User: The target is a zinc finger DksA/TraR C4-type domain-containing protein from Microbacteriaceae.

Target sequence: MTGIAERATTTTSLTARQLTALRVHLVSDRERTDGVITQLIGEMDAFVSARRDTSTDDEHDPEGPTLAFERSQSEAMLSQARQHLRDIDGALLRMDEGRYGRCTSCTGEIALGRLQARPQSPLCISCAGRLR

Starting nanobody: QVQLQESGGGLVQPGSSLRLSCAASGFTFSTSSMHWVRQAPGKGPEWVSSISILGSYTNYATSVKGRFSISRDNPSKTLYLQMNSLRPEDSAVYYCARLRDTSTIIDSLSDAYRGQGTQVTVSS

The predicted pose of the binder on its target:
């Protein structure tokens, strides 16, 4: 057995078919997540446009706190969607570099069930629990 | 080095159609959501439409929904806006835009990468 260096870059139990399926899942989830961001941009613009329409009558904005609350919720959802998108892109990069399936903290193998449920996850369940 | 070049504007009558194009370079177009923004004289920028990286998700401002259609062609790095049933209130300079990742939605509209724009004037 003389191919040790080549095997060191592929030391997960993931098959090529499993990696292909996980990549398809990640790409599909990426498009869906970008769709969420697209929806939130439209909702935030409608909110901004409503405030702009009332700016010539600043004393008569009795729903101001309600609009501020809705804007704050949309911004939080946008931040969460952007973080999810970064996690997806990180996972796709790790696939391209042959590093996918290993925890980025401890280098241990991430369980297949965890990857099937959360293919974007960079951490094994132990490290995810410890670092939160 | 992000470059965006809008074209296809003009002077048209109410009820007419126009198709705007945006040629993109200097970034990975196929992994960037894209947007149309317009600005009439004396007004701030107004979001018009957005499209996801594969084109499966689109969204529109209430004022243009049902009349405008956004699309993209990733191989040619081109963004489109089909504008039907044009009205005088649609008159503006139209910009295609790529938002910066680090901004809030409000900052993103005002701080977006944009081209020089293309003028659309709807007048009888």

Expert: The structures are computed, so every effect on binding is a prediction rather than a measurement.

User: Numbering each chain sequentially, what does the nanobody mutation L54Y do? L54, in CDR2, rests against target E31 and shares a backbone hydrogen bond with it.

Expert: Predicted affinity decreases, so the start remains the running best. The mutant has no reliable pose, but tyrosine may be too bulky here.

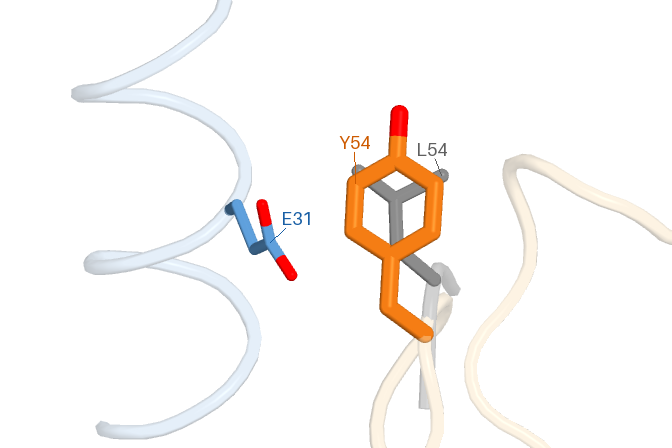
L54Y beside target E31, with the old side chain gray, the new one orange and the target blue. These views use one predicted model apiece and draw its polar contacts as dashes; the description keeps to bonds found in a majority of the models.

User: What about S33G with S52Y? S33 in CDR1 grazes target D34, while S52 in CDR2 lies against D34 and hydrogen-bonds to target E31.

Expert: There is a large decrease in predicted affinity, and placement becomes uncertain. Tyrosine could crowd the target helix, though either mutation may be responsible.

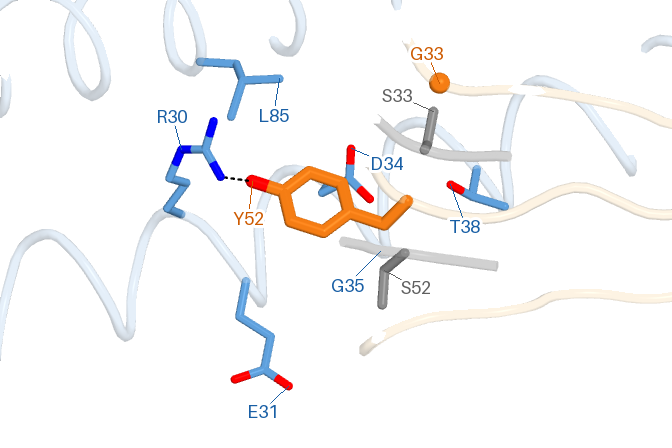
S33G and S52Y near target E31, D34 and G35.

User: And G55D, at a CDR2 glycine that brushes target E31?

Expert: Predicted affinity decreases sharply. No dependable pose emerges; aspartate may repel E31 or strain a turn that needs glycine.

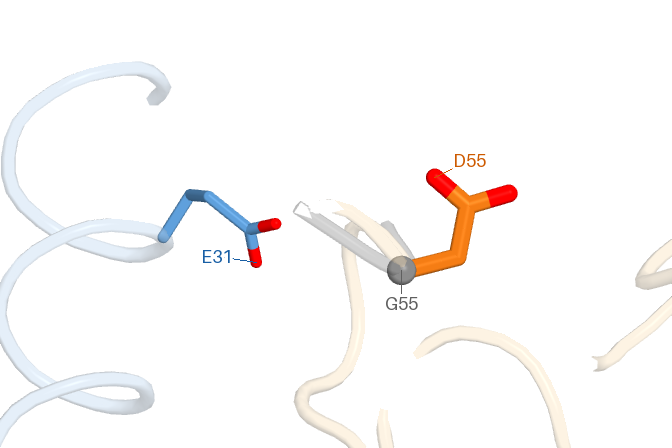
G55D overlaid on the earlier pose, beside target E31.

User: S103 and S108 in CDR3 only skim target R82. How does S103G with S108G fare?

Expert: Predicted affinity is about the same, and neither is kept. G103 still skims R82, G108 makes no lasting contact, and binder I105 loses its packing against target M44. These serine side chains seem to contribute little.

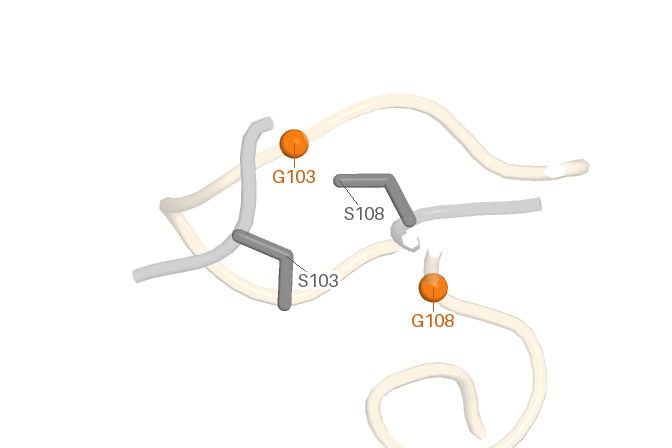
S103G and S108G, with the old binder overlaid on the new pose.

User: I105 in CDR3 sits against target I41, M44 and L78. What happens with I105H?

Expert: Little changes in predicted affinity, so isoleucine stays. Histidine only grazes target E75 and L78, but binder I106 picks up M44, which may offset the lost hydrophobic contact.

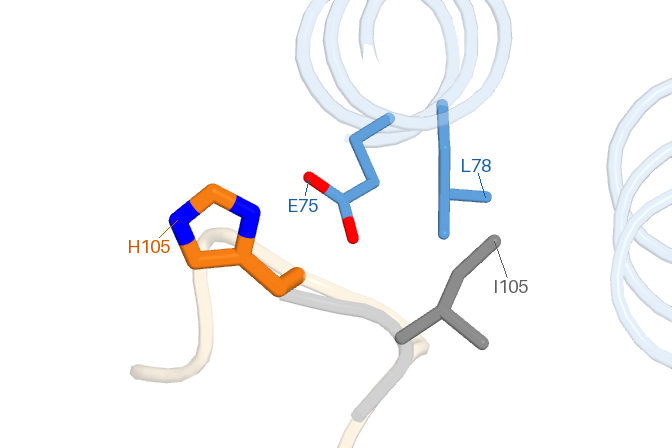
I105H near target E75 and L78, with the old binder overlaid on the new pose.

User: What of Y57E? This CDR2 tyrosine lies across target E31, R32 and G35.

Expert: Predicted affinity decreases greatly, and the mutant cannot be placed with confidence. Glutamate probably sacrifices the ring's broad packing while bringing negative charge close to E31.

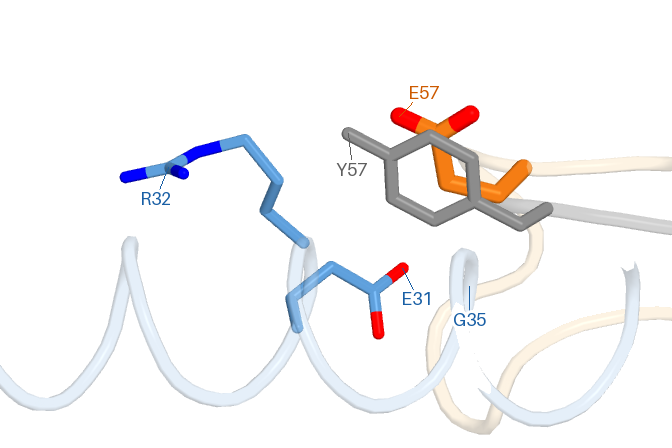
Y57E with target E31, R32 and G35.

User: Suppose S33N comes with L99F. Binder S33 lightly touches target D34, and L99 in CDR3 just reaches target I41.

Expert: Predicted affinity holds roughly level, and the pair is dropped. N33 skims target D34 and T38, F99 packs against I41, and binder I53 gains packing with D34. Binder L54 loses its backbone bond to target E31, so gains and losses may cancel.

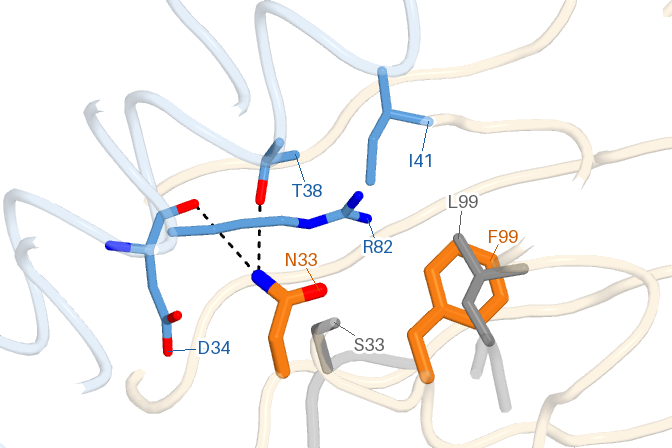
S33N and L99F near target D34, T38 and I41.

User: How about T31Y with I53Q? T31 in CDR1 brushes target R30; I53 in CDR2 leans on R30 and has a backbone hydrogen bond with target D34.

Expert: Predicted affinity increases, making this mutant the running best. Y31 packs against R30. Q53 keeps the old contacts and adds a hydrogen bond to R30, packing against D34 and a backbone bond with target E31, although binder I105 loses target L78. A polar residue plausibly suits this charged patch, but neither mutation can be credited alone.

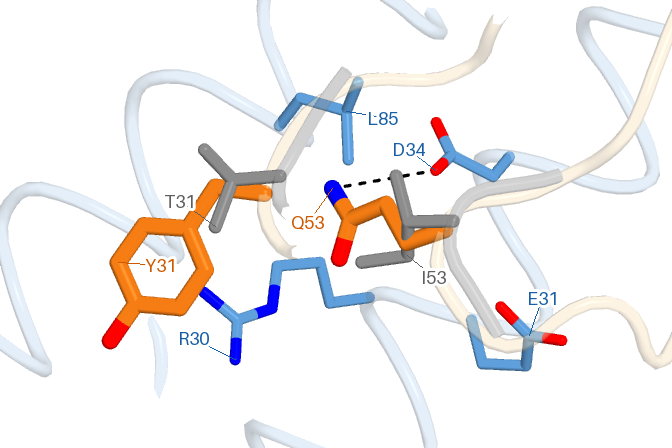
T31Y and I53Q with target R30, E31 and D34.

User: What if Q53S then replaces that glutamine, which touches target R30, E31 and D34?

Expert: Again predicted affinity increases, and the running best now carries Y31 and S53. Serine gives up the packing and the E31 bond, but hydrogen-bonds to both R30 and D34 while keeping the D34 backbone bond. Binder L99 and I105 gain packing against target I41 and L78, respectively. A short hydroxyl side chain seems to fit this charged pair better.

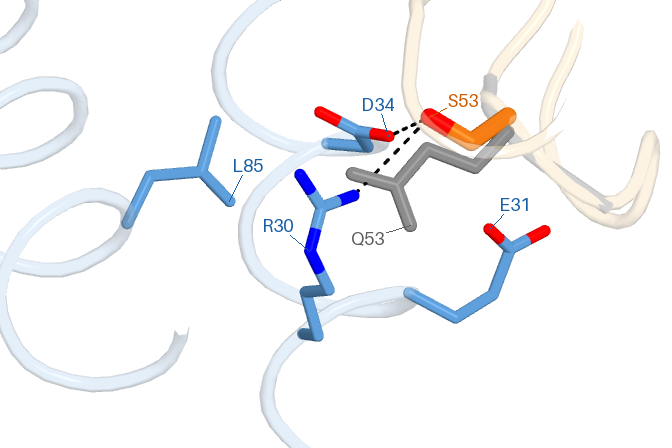
Q53S among target R30, E31 and D34.

User: S50 in CDR2 rests on target T38. What does S50K do?

Expert: It brings a large decrease in predicted affinity. Lysine forms a salt bridge with target D34 and a hydrogen bond to T38, and binder Y57 also reaches T38. However, binder L99 and I105 lose their packing against target I41 and L78. Burying a long, charged side chain may cost more than the new bonds repay.

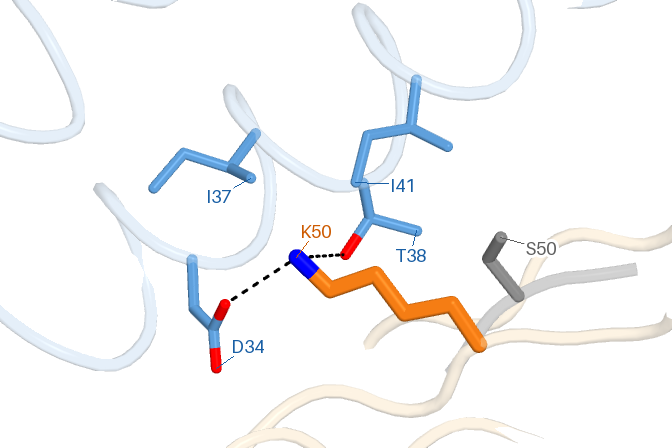
S50K near target D34, T38 and I41.

User: And S52L, where the serine hydrogen-bonds to target E31 and lies against D34?

Expert: Predicted affinity decreases steeply, with no trustworthy pose. Leucine's side chain cannot make that bond, and both this mutant and the one containing S52Y suggest there is little room here.

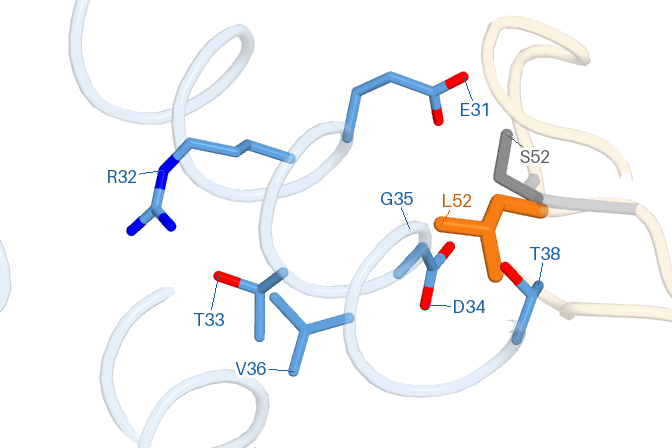
S52L overlaid on the earlier pose, near target E31, D34 and G35.

User: What about I51N with N59A in CDR2? I51 grazes target T38, and N59 hydrogen-bonds to the T38 backbone.

Expert: The pair decreases predicted affinity. N51 still grazes T38, while A59 trades the bond for packing. Binder S50 and L99 lose their packing, and a backbone bond with target R82 shifts from binder R100 to T102. The lost T38 bond could matter, as could weaker support for the loop without isoleucine.

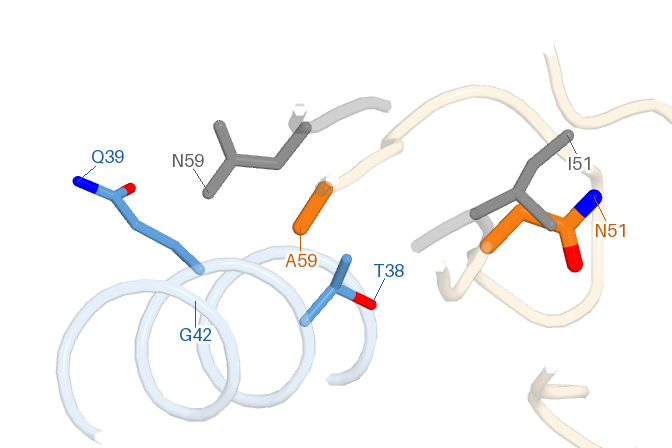
I51N and N59A near target T38, Q39 and G42.

User: In the running best, I106 in CDR3 only brushes target E75. How does I106Y compare?

Expert: Predicted affinity is essentially unchanged, so I106 stays. Tyrosine settles against target M44, V48 and R71; the contacts don't explain why this brings no gain.

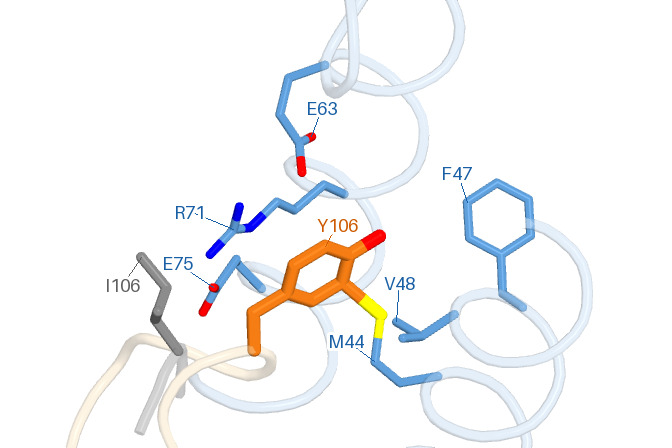
I106Y with target M44, V48, R71 and E75.

User: What follows from S53K with D101N? Binder S53 bonds to target R30 and D34, and D101 in CDR3 shares a backbone hydrogen bond with target R82.

Expert: Predicted affinity decreases by a wide margin, and the pose is unresolved. Lysine may crowd the serine's site and repel R30, though removing the negative charge near R82 could also contribute.

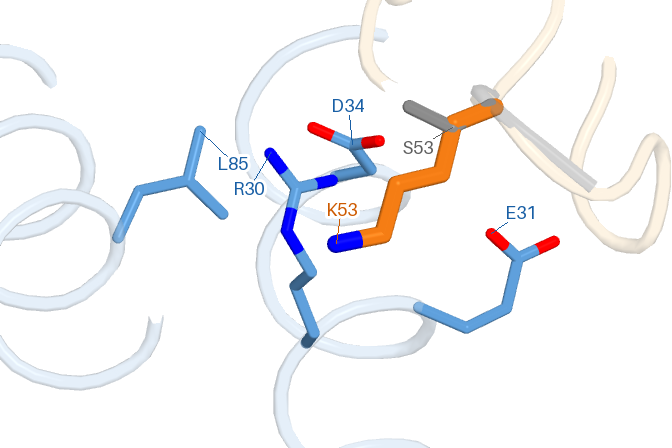
S53K overlaid on the earlier pose, near target R30, E31 and D34.

User: And N59H, replacing the asparagine bonded to the backbone of target T38?

Expert: Predicted affinity increases, and H59 joins the running best. Histidine hydrogen-bonds to T38 and packs against both T38 and target Q39. Its ring probably helps by adding surface while preserving a polar contact.

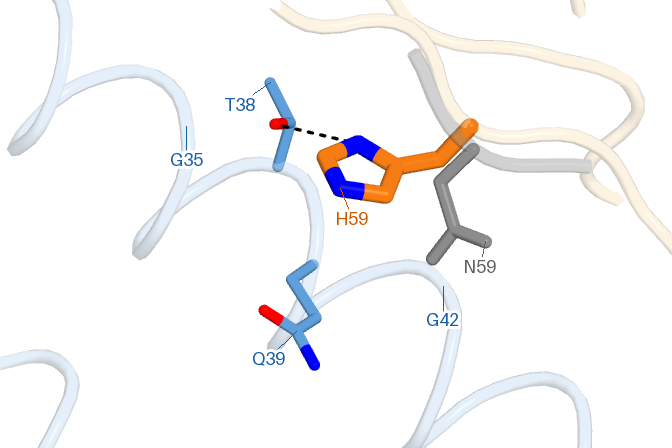
N59H beside target T38 and Q39.

User: How does R100Q with L109N do? In CDR3, R100 has a backbone hydrogen bond with target R82, and L109 rests against target D45.

Expert: Predicted affinity decreases, so neither is kept. Q100 merely skims R82, N109 has no stable contact, and binder I105 loses packing against target L40 and S74 and a backbone bond with E75. Binder D101 gains a salt bridge to target R86, and binder I106 meets D45, but these apparently fail to compensate.

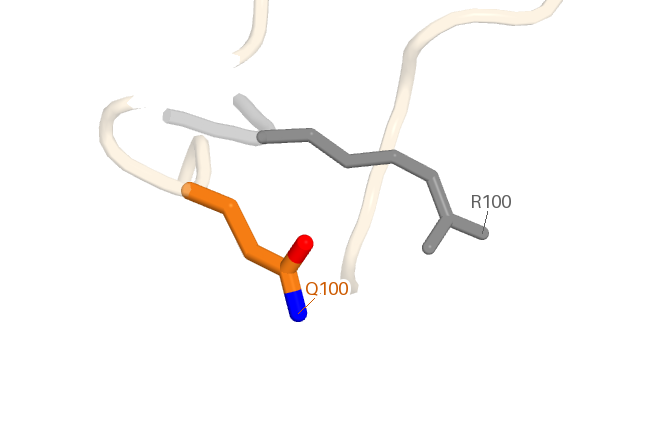
Close-up of R100Q.

User: Which design is best overall, and what does this target want?

Expert: The best carries T31Y, I53S and N59H, with a large increase in predicted affinity over the start and a confidently modelled interface.

Its sequence: QVQLQESGGGLVQPGSSLRLSCAASGFTFSYSSMHWVRQAPGKGPEWVSSISSLGSYTHYATSVKGRFSISRDNPSKTLYLQMNSLRPEDSAVYYCARLRDTSTIIDSLSDAYRGQGTQVTVSS

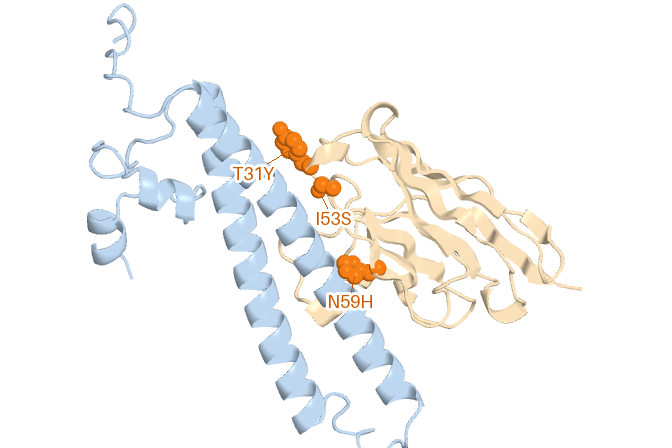
The whole final complex, with the target pale blue, the binder pale orange and the mutated side chains as orange spheres.

The predictions favor a CDR2 fitted closely to the target helix from R30 to Q39. On the binder, that means small hydrogen-bonding serines at 52, 53 and 56, serine at 50, leucine at 54 and glycine at 55. Rings suit the flanks: Y57 over target E31, R32 and G35, H59 against target T38 and Q39, and possibly Y31 beside target R30.

In CDR3, hydrophobic L99, I105 and I106 cover the target patch around I41, M44, V48 and L78, while binder residues 100, 101 and 103 make backbone bonds with target R82. Binder L109 and framework W47 meet target D45. CDR3 tolerates several mutations, though none clearly raises predicted affinity.

The predictions argue against bulk at binder positions 52 and 54, acidic residues at 55 and 57, and lysine at 50 and perhaps 53. Extra contacts, even salt bridges, need not help when existing packing is lost.